# Editing a nanobody against a Pasteurellaceae DUF1436 family protein

The target is a DUF1436 family protein from Pasteurellaceae.

Target sequence: MSEYSVLIKKTEKFILVNYFLESVLSVLDPKQDINLLPPNTTYSALGKHIRENLSKSREIDFDELRAIMSLDSDDIFLKSLEQKIKEEFSYKNKKEIYKNMDFLSVSIMNNIIIITPWHQDSLDGYTAIEDENRKWVRFEYPIDISDEELGKVVMEGFKYCTSIYKKK

Starting nanobody, numbered sequentially along the chain: QLQLQESGPGLVKPSETLSLTCTVSGGYKISRYDYWGWIRQPPGKGLEWIGHIDYSGITFYEPSLENRVTISVDTSKNQFSLKLSSVTAADTAVYYCARKSEGGGFSHRGQGTLVTVSS

This is the structural model for those sequences.
Amino acid sequence: MSEYSVLIKKTEKFILVNYFLESVLSVLDPKQDINLLPPNTTYSALGKHIRENLSKSREIDFDELRAIMSLDSDDIFLKSLEQKIKEEFSYKNKKEIYKNMDFLSVSIMNNIIIITPWHQDSLDGYTAIEDENRKWVRFEYPIDISDEELGKVVMEGFKYCTSIYKKK
Amino acid sequence: QLQLQESGPGLVKPSETLSLTCTVSGGYKISRYDYWGWIRQPPGKGLEWIGHIDYSGITFYEPSLENRVTISVDTSKNQFSLKLSSVTAADTAVYYCARKSEGGGFSHRGQGTLVTVSS
């Protein structure tokens, strides 16, 4: 079974959902629309938006992966995204965007929703959070939960995110 | 801050094995949840992905290279490596080690090392 996934980035000013194209690597689709949600978006609206983005995530073959990595090798999509965020919310610079950001993934695998909070380990990078037993911190839910339930559990999942820039 | 540095011979004879090491430093440790890889840029061409490896040794290779390439990781030395066997002049390139970003590029990349395949 294929994995389908989105990355959710959240600050005090916005929530952003971006979907991945899946192959031997996951890569953000550089052609996707950029839709910035307000931070007080309802659970139902958030859940609906996440499912809409998950439905655009798809498997790609190696030739398509290679084309994306070759054409977007300078991360033009990510750079344009940062510029739009900086302008829309009047951030002074890239550091101001990222230092208060939480990173979380929602994925579907084997008919299960998986929520993965991330640890920000560099300005724009993230890695897994492990519990005391060195197990990957992830939360599983039935695929058929409502949009409201999905939005709710995602917002709860954000409480587990950590960062080198935040004291908790 | 994360730093990557390639090392290895700059000249390799045809039919021999190209061998490079990437050392990860700057207070950062290789994690099994990151993708560490090798890319190359032949003269006058764009970047070509070679392959990647995670901490546990699971590898994925570019299909046209997979029978000649080996990527391995040594977490005790905070290093990962590339071996490319049976090289020809077509393997002449600048080789980079890198940490994958979520976009089409790499969040961190070494400065690159030229490997020339010549008699």

All structures and binding outcomes described here are computed predictions, not measurements.

## Round 1

The binder's Phe60, in CDR2, rests against target Val24. Would you expect tyrosine in place of Phe60 to destabilise the binder–target complex?

Result: No, predicted stability stays about the same, and the starting design remains the running best. Tyr60 still meets Val24, although binder His52 loses its contact there. The ring probably does the same job with or without a hydroxyl.

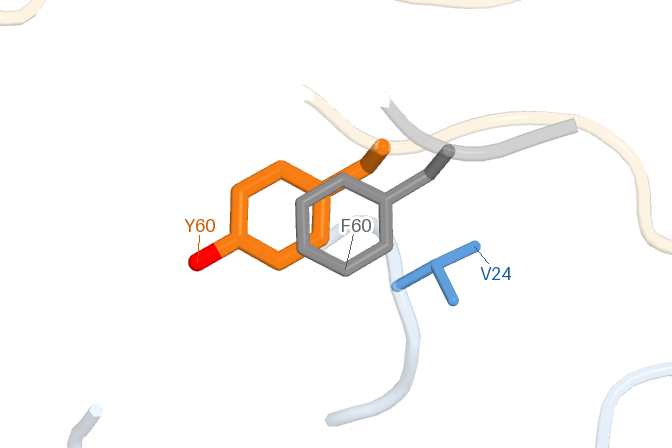
Tyrosine in place of Phe60 beside target Val24, with the old side chain gray, the new one orange and the target blue. In every panel, a dashed line is a polar contact in that particular model; the text goes by what most predictions agree on, which may be fewer bonds.

## Round 2

The binder's Ser107, in CDR3, has no lasting contact with the target. Good or bad for predicted binding: glutamine in place of Ser107?

Result: Good, and this variant becomes the running best. Gln107 hydrogen-bonds to target Asp74 and lies against Asp75. Binder Arg109 gains a salt bridge to target Asp72, while binder Tyr28 loses its hydrogen bond to target Asp121. The longer polar side chain may help the binder engage this acidic stretch.

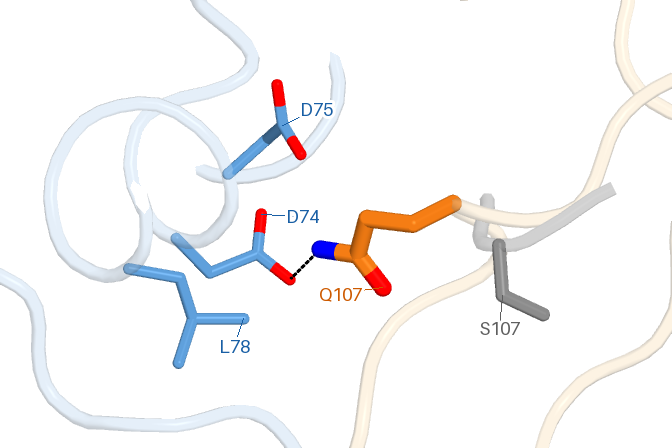
Glutamine in place of Ser107, with target Asp74, Asp75 and Leu78.

## Round 3

The binder's Ile58, in CDR2, makes no consistent target contact. Is serine in place of Ile58 a gain-of-affinity edit?

Result: No, predicted affinity is essentially unchanged, and the edit is dropped. Ser58 also finds no partner, which probably explains the tolerance. Elsewhere, binder Arg99 gains a hydrogen bond to the backbone of target Tyr126, and binder Gln107 loses its bond to target Asp74.

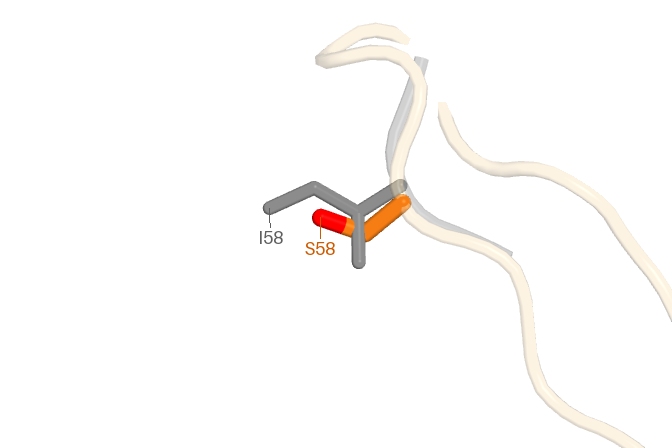
Serine in place of Ile58, with no target residue near enough to draw.

## Round 4

The binder's Tyr33, in CDR1, lies against target Ala128, Glu130 and Trp136, with backbone-mediated hydrogen bonds to Thr127 and Arg134. Is the variant with glutamate in place of Tyr33 predicted to improve on the running best?

Result: No, it is a step backward, so tyrosine stays. Glu33 keeps only the Trp136 contact, and binder Gln107 loses its hydrogen bond to target Asp74. The new carboxylate is probably repelled by Glu130, which would cost it packing on this patch.

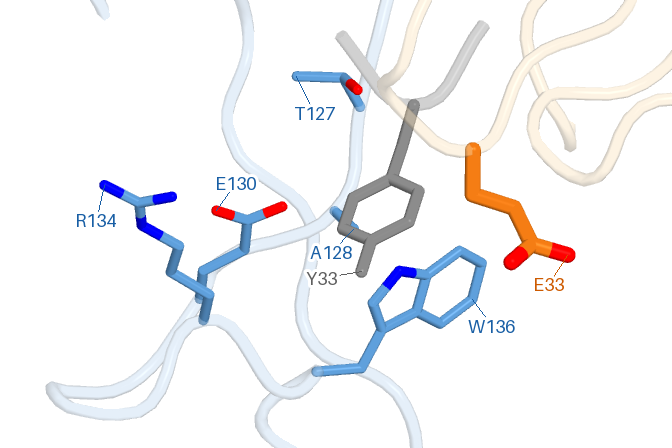
Glutamate in place of Tyr33, with target Thr127, Ala128, Glu130, Arg134 and Trp136.

## Round 5

The binder's Lys100, in CDR3, leans on target Leu25. Is binding preserved with tyrosine in place of Lys100?

Result: Predicted binding is preserved and improved, so Tyr100 joins Gln107 in the running best. The tyrosine also contacts Leu25, and its ring probably suits that nonpolar side chain better than a flexible, charged lysine does. Binder His108 gains a hydrogen bond to target Ser122, while the bond from binder Gln107 to target Asp74 disappears.

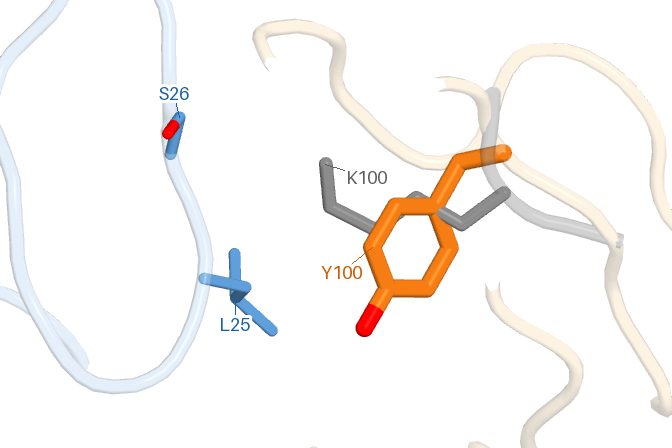
Tyrosine in place of Lys100, with target Leu25 and Ser26.

## Round 6

The binder's Asp34, in CDR1, hydrogen-bonds to target Thr127. In what direction, if any, would asparagine in place of Asp34 move binding?

Result: In no direction; predicted binding stays put, and Asp34 is retained. The similarly shaped Asn34 also bonds to Thr127, suggesting that this contact does not need a charge.

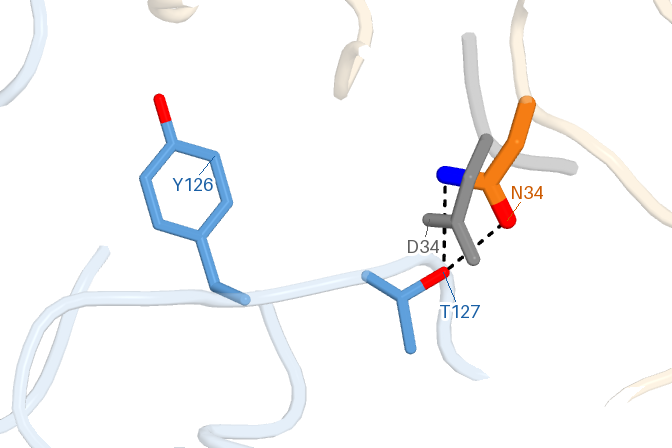
Asparagine in place of Asp34, with target Tyr126 and Thr127.

## Round 7

The binder's Tyr33 now covers target Ala128, Glu130 and Trp136, hydrogen-bonding to Glu130 and the Arg134 backbone. Would you expect methionine in place of Tyr33 to destabilise the complex?

Result: No, modelled stability is much the same, and the running best stands. Met33 touches Ala128, Glu130 and Trp136 without the hydrogen bonds. Covering this surface therefore seems to matter more than bonding to it.

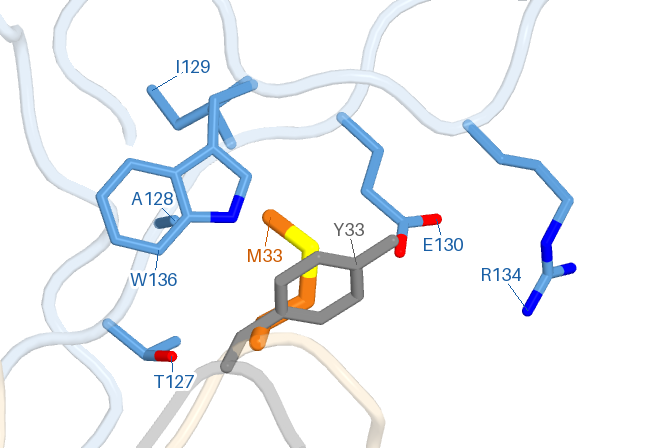
Methionine in place of Tyr33, with target residues including Ala128, Glu130, Arg134 and Trp136.

## Round 8

The binder's Ser101, in CDR3, touches target Tyr126 and hydrogen-bonds to its backbone. Good or bad for binding: glutamate in place of Ser101?

Result: Neither good nor bad in the prediction, so serine stays. Glu101 keeps those interactions and reaches target Gly125, but it brings a negative charge near target Asp121. Binder His108 also loses its bond to target Ser122. The extra packing and these costs may cancel.

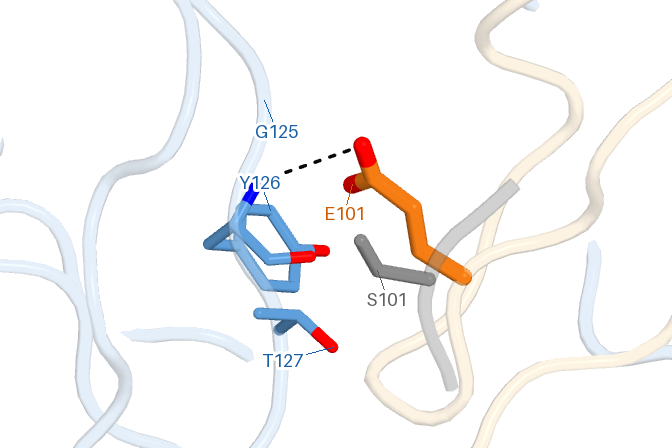
Glutamate in place of Ser101, with target Gly125, Tyr126 and Thr127.

## Round 9

The binder's Tyr100 sits against target Leu25. Is arginine in place of Tyr100 a gain-of-affinity edit?

Result: No, it reduces predicted affinity and is discarded. Arg100 still touches Leu25, so the contacts alone do not explain the drop. Taken with round 5, it suggests that this nonpolar spot prefers an aromatic ring to a long, positively charged chain.

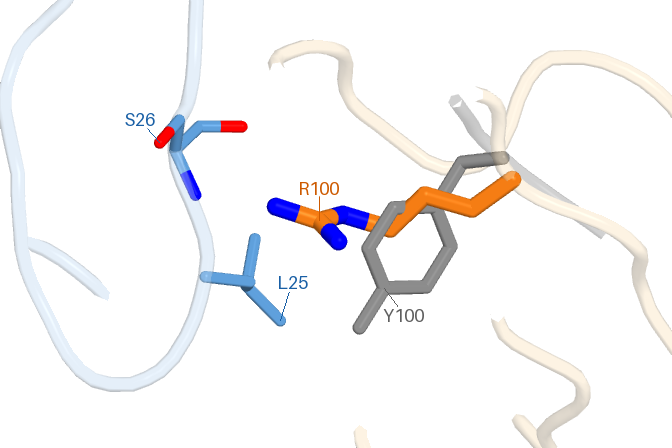
Arginine in place of Tyr100, with target Leu25 and Ser26.

## Round 10

The binder's Arg99, in CDR3, forms a salt bridge with target Asp121. Is the variant with aspartate in place of Arg99 predicted to be an improvement on the running best?

Result: No, it is a large step backward, and Arg99 stays. The variant cannot be placed reliably on the target, so its contacts are unknown. Reversing the charge probably turns an anchoring attraction to Asp121 into repulsion.

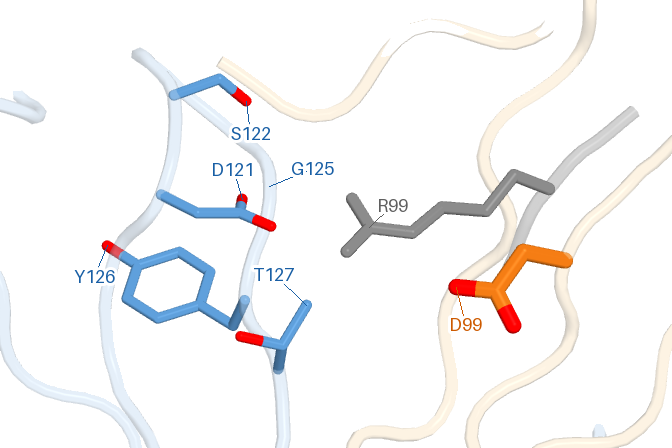
Aspartate in place of Arg99, with target Asp121, Ser122, Gly125, Tyr126 and Thr127.

## Round 11

The binder's Tyr35, in CDR1, has no stable target contact, while its Tyr100 meets target Leu25. Is binding preserved with aspartate in place of Tyr35 and tryptophan in place of Tyr100?

Result: It is predicted to be preserved and improved, and both edits enter the running best. Trp100 rests on Leu25, and Asp35 has no regular partner. Binder Gln1 gains a hydrogen bond to target Tyr165, and binder Leu2 pairs backbone to backbone with target Asp121. Binder Phe106 leaves Leu25, and binder His108 loses its bond to target Ser122. The larger ring may cover Leu25 better, but neither edit can be credited separately.

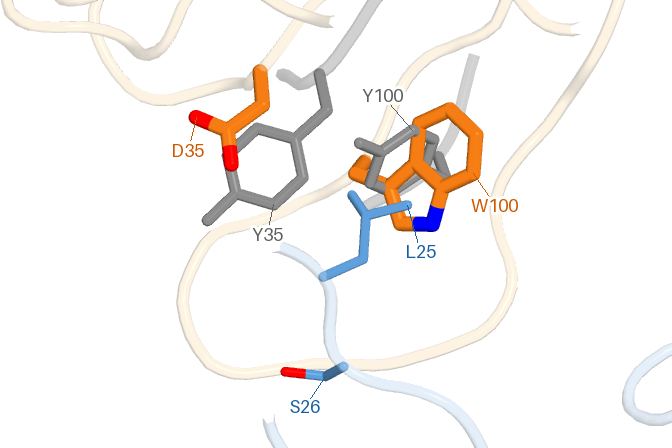
Tryptophan in place of Tyr100 and aspartate in place of Tyr35, with target Leu25 and Ser26.

## Round 12

The binder's Tyr28, in CDR1, contacts target Asp121 and Thr127, hydrogen-bonding to the latter. Binder Ser101 touches target Trp118 and bonds to the Tyr126 backbone. In what direction, if any, would serine in place of Tyr28 and threonine in place of Ser101 move binding?

Result: Predicted binding stays put, and neither edit is kept. Ser28 hydrogen-bonds to Asp121, while Thr101 retains serine's contacts and adds packing against Tyr126. Binder Glu62 meets target Phe62, and binder His108 bonds to target Ser122. These gains may offset the missing ring.

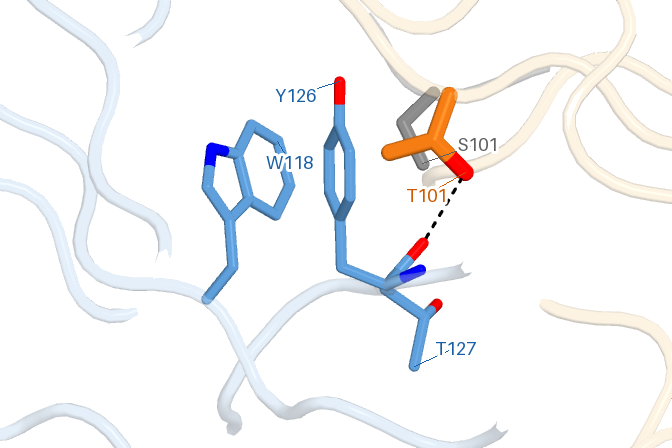
Threonine in place of Ser101, with target Trp118, Tyr126 and Thr127.

## Round 13

The binder's Gln107 now only grazes target Tyr126. Would you expect asparagine in place of Gln107 to destabilise the complex?

Result: No, computed stability is about the same, and glutamine is retained. Asn107 settles against Tyr126, and binder His108 bonds to target Ser122. An amide of either length appears acceptable here.

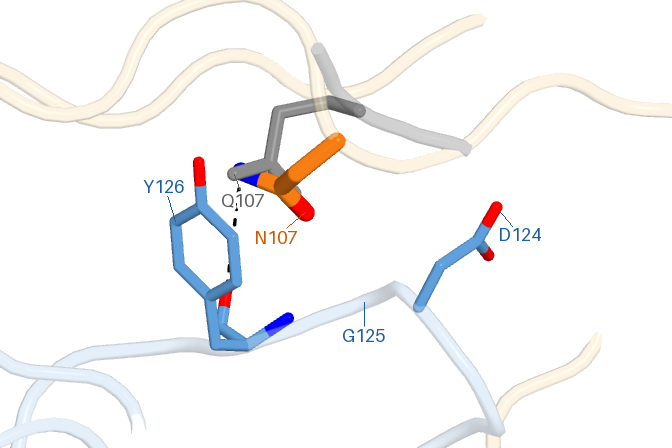
Asparagine in place of Gln107, with target Asp124, Gly125 and Tyr126.

## Round 14

In the binder's CDR3, Gly105 brushes target Phe20 and Tyr126, and His108 just reaches target Ser122. Good or bad for binding: methionine in place of Gly105 together with asparagine in place of His108?

Result: Neither, according to the prediction, and the pair is dropped. Met105 skims target Ser26, Asn108 lightly contacts target Ser122 and Gly125, and binder Glu102 loses contact with target Trp136. Both edited positions remain loosely engaged, which may be why little changes.

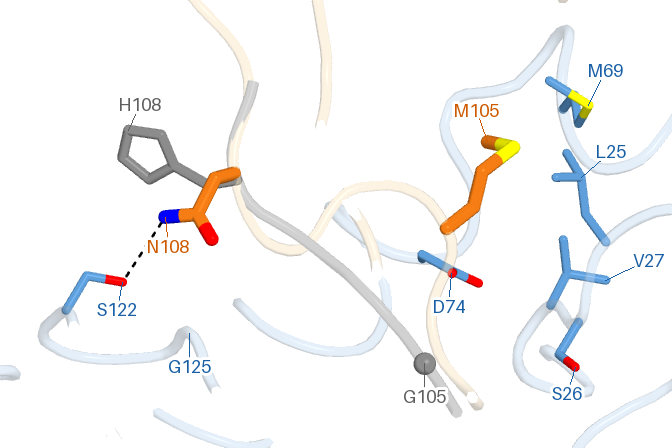
Methionine in place of Gly105 and asparagine in place of His108, with the old binder overlaid on the new pose and target residues including Ser26, Ser122 and Gly125.

## Round 15

In CDR3, the backbone of binder Gly103 hydrogen-bonds to target Ser105, and binder Gly104 has glancing contact with target Phe20, Ser26 and Tyr126. Do tyrosine in place of Gly103 and methionine in place of Gly104 bring a gain of affinity?

Result: No, predicted affinity is about unchanged, and the glycines stay. Tyr103 keeps the backbone bond, hydrogen-bonds to target Glu3 and lies against target Glu3, Ser107, Trp118 and Trp136. Met104 nestles among target Leu7, Phe103, Trp118 and Tyr126. Binder His52 and His108 gain hydrogen bonds, but binder Gln1, Leu2 and Ser101 lose theirs. The added bulk seems to trade one set of contacts for another.

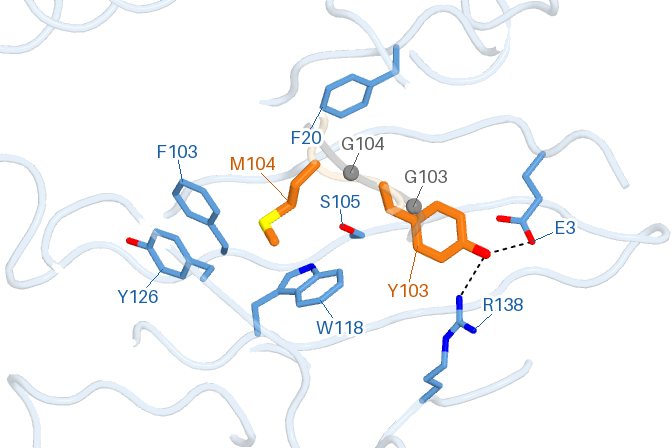
Tyrosine in place of Gly103 and methionine in place of Gly104, with target residues including Glu3, Phe103, Ser105, Trp118 and Tyr126.

## Round 16

The binder's Tyr28 lies across target Asp121 and Thr127 and hydrogen-bonds to Thr127. Is the variant with isoleucine in place of Tyr28 predicted to improve on the running best?

Result: No, the two are roughly equal, and tyrosine remains. Ile28 touches only Asp121, which suggests that the link from this position to Thr127 contributes little.

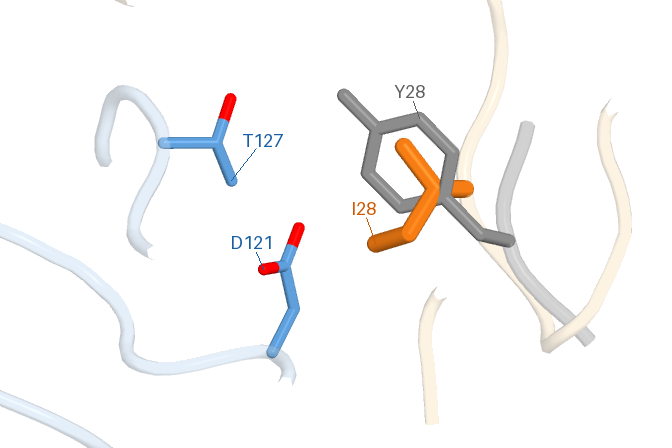
Isoleucine in place of Tyr28, with target Asp121 and Thr127.

## Round 17

The binder's Trp100 presses against target Leu25. Is binding preserved with lysine in place of Trp100?

Result: No, predicted binding is greatly reduced, and tryptophan stays. Lys100 leaves Leu25 and scarcely reaches target Ser26, and the binder shifts position. Binder Leu2 and Arg99 lose hydrogen bonds to the target backbone, and binder His52 parts from target Val24. New contacts from binder Glu102, Gly103 and Phe106 do not compensate. As in rounds 5 and 9, an aromatic ring outperforms a positive side chain, probably by seating the loop on Leu25.

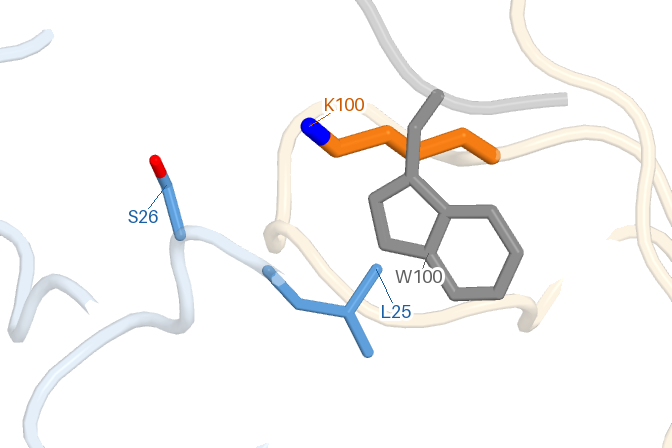
Lysine in place of Trp100, with target Leu25 and Ser26.

## Round 18

The binder's Tyr33 rests on target Ala128, Glu130 and Trp136 and hydrogen-bonds to the backbones of Arg134 and Trp136. In what direction, if any, would lysine in place of Tyr33 move binding?

Result: In neither direction; predicted binding holds level, and the edit is not kept. Lys33 contacts only Ala128 and Glu130, and binder Gln1 and Leu2 lose their hydrogen bonds to the target. Since lysine and methionine are tolerated, glutamate's penalty probably comes from its negative charge near Glu130.

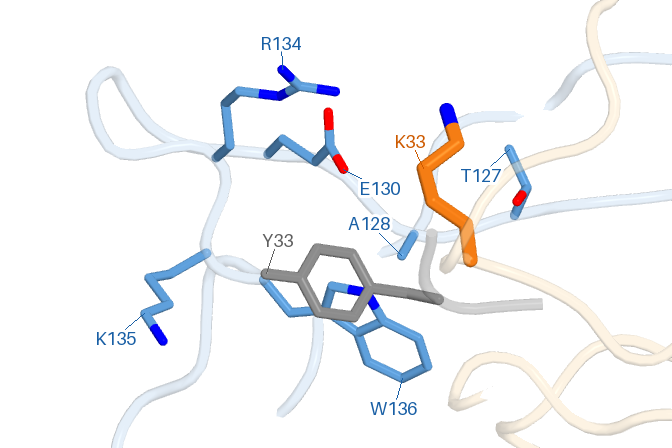
Lysine in place of Tyr33, with target residues including Ala128, Glu130, Arg134 and Trp136.

## The overall best design

The best design comes from round 11 and is predicted to bind far better than the start, with a confidently modelled interface. It carries aspartate in place of Tyr35, tryptophan in place of Lys100 and glutamine in place of Ser107.

Final sequence: QLQLQESGPGLVKPSETLSLTCTVSGGYKISRYDDWGWIRQPPGKGLEWIGHIDYSGITFYEPSLENRVTISVDTSKNQFSLKLSSVTAADTAVYYCARWSEGGGFQHRGQGTLVTVSS

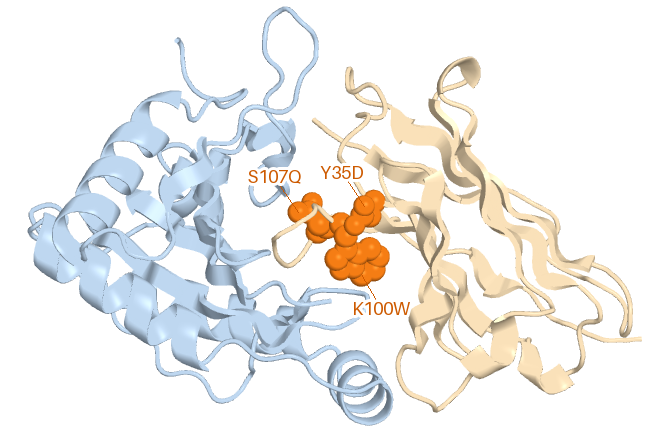
The whole final complex, with the target pale blue, the binder pale orange and the side chains that differ from the start as orange spheres.

## What this target wants from a binder

The predictions most strongly favor two neighbours in the binder's CDR3: arginine at 99, paired with target Asp121, and an aromatic side chain at 100, against target Leu25. Tryptophan is in the best design, though its advantage over tyrosine cannot be separated from the accompanying Asp35. At binder position 107, glutamine is favored over serine, and asparagine does about as well as glutamine.

Binder position 33 covers target Ala128 and Glu130 and accepts tyrosine, methionine or lysine. In the modelled complex, binder Trp49 and His52 also cover target Val24 and Leu25, while binder Glu62 and Arg109 form salt bridges with target Arg66 and Asp72, respectively. No edit tests those supporting residues.

The edits tried at binder positions 28, 34, 58, 60, 101, 103 to 105 and 108 leave predicted binding about level, even when they add contacts. The predictions favor avoiding an acidic side chain at binder position 99 or 33, where it faces a target carboxylate, and avoiding lysine or arginine at 100, where the target offers a nonpolar surface.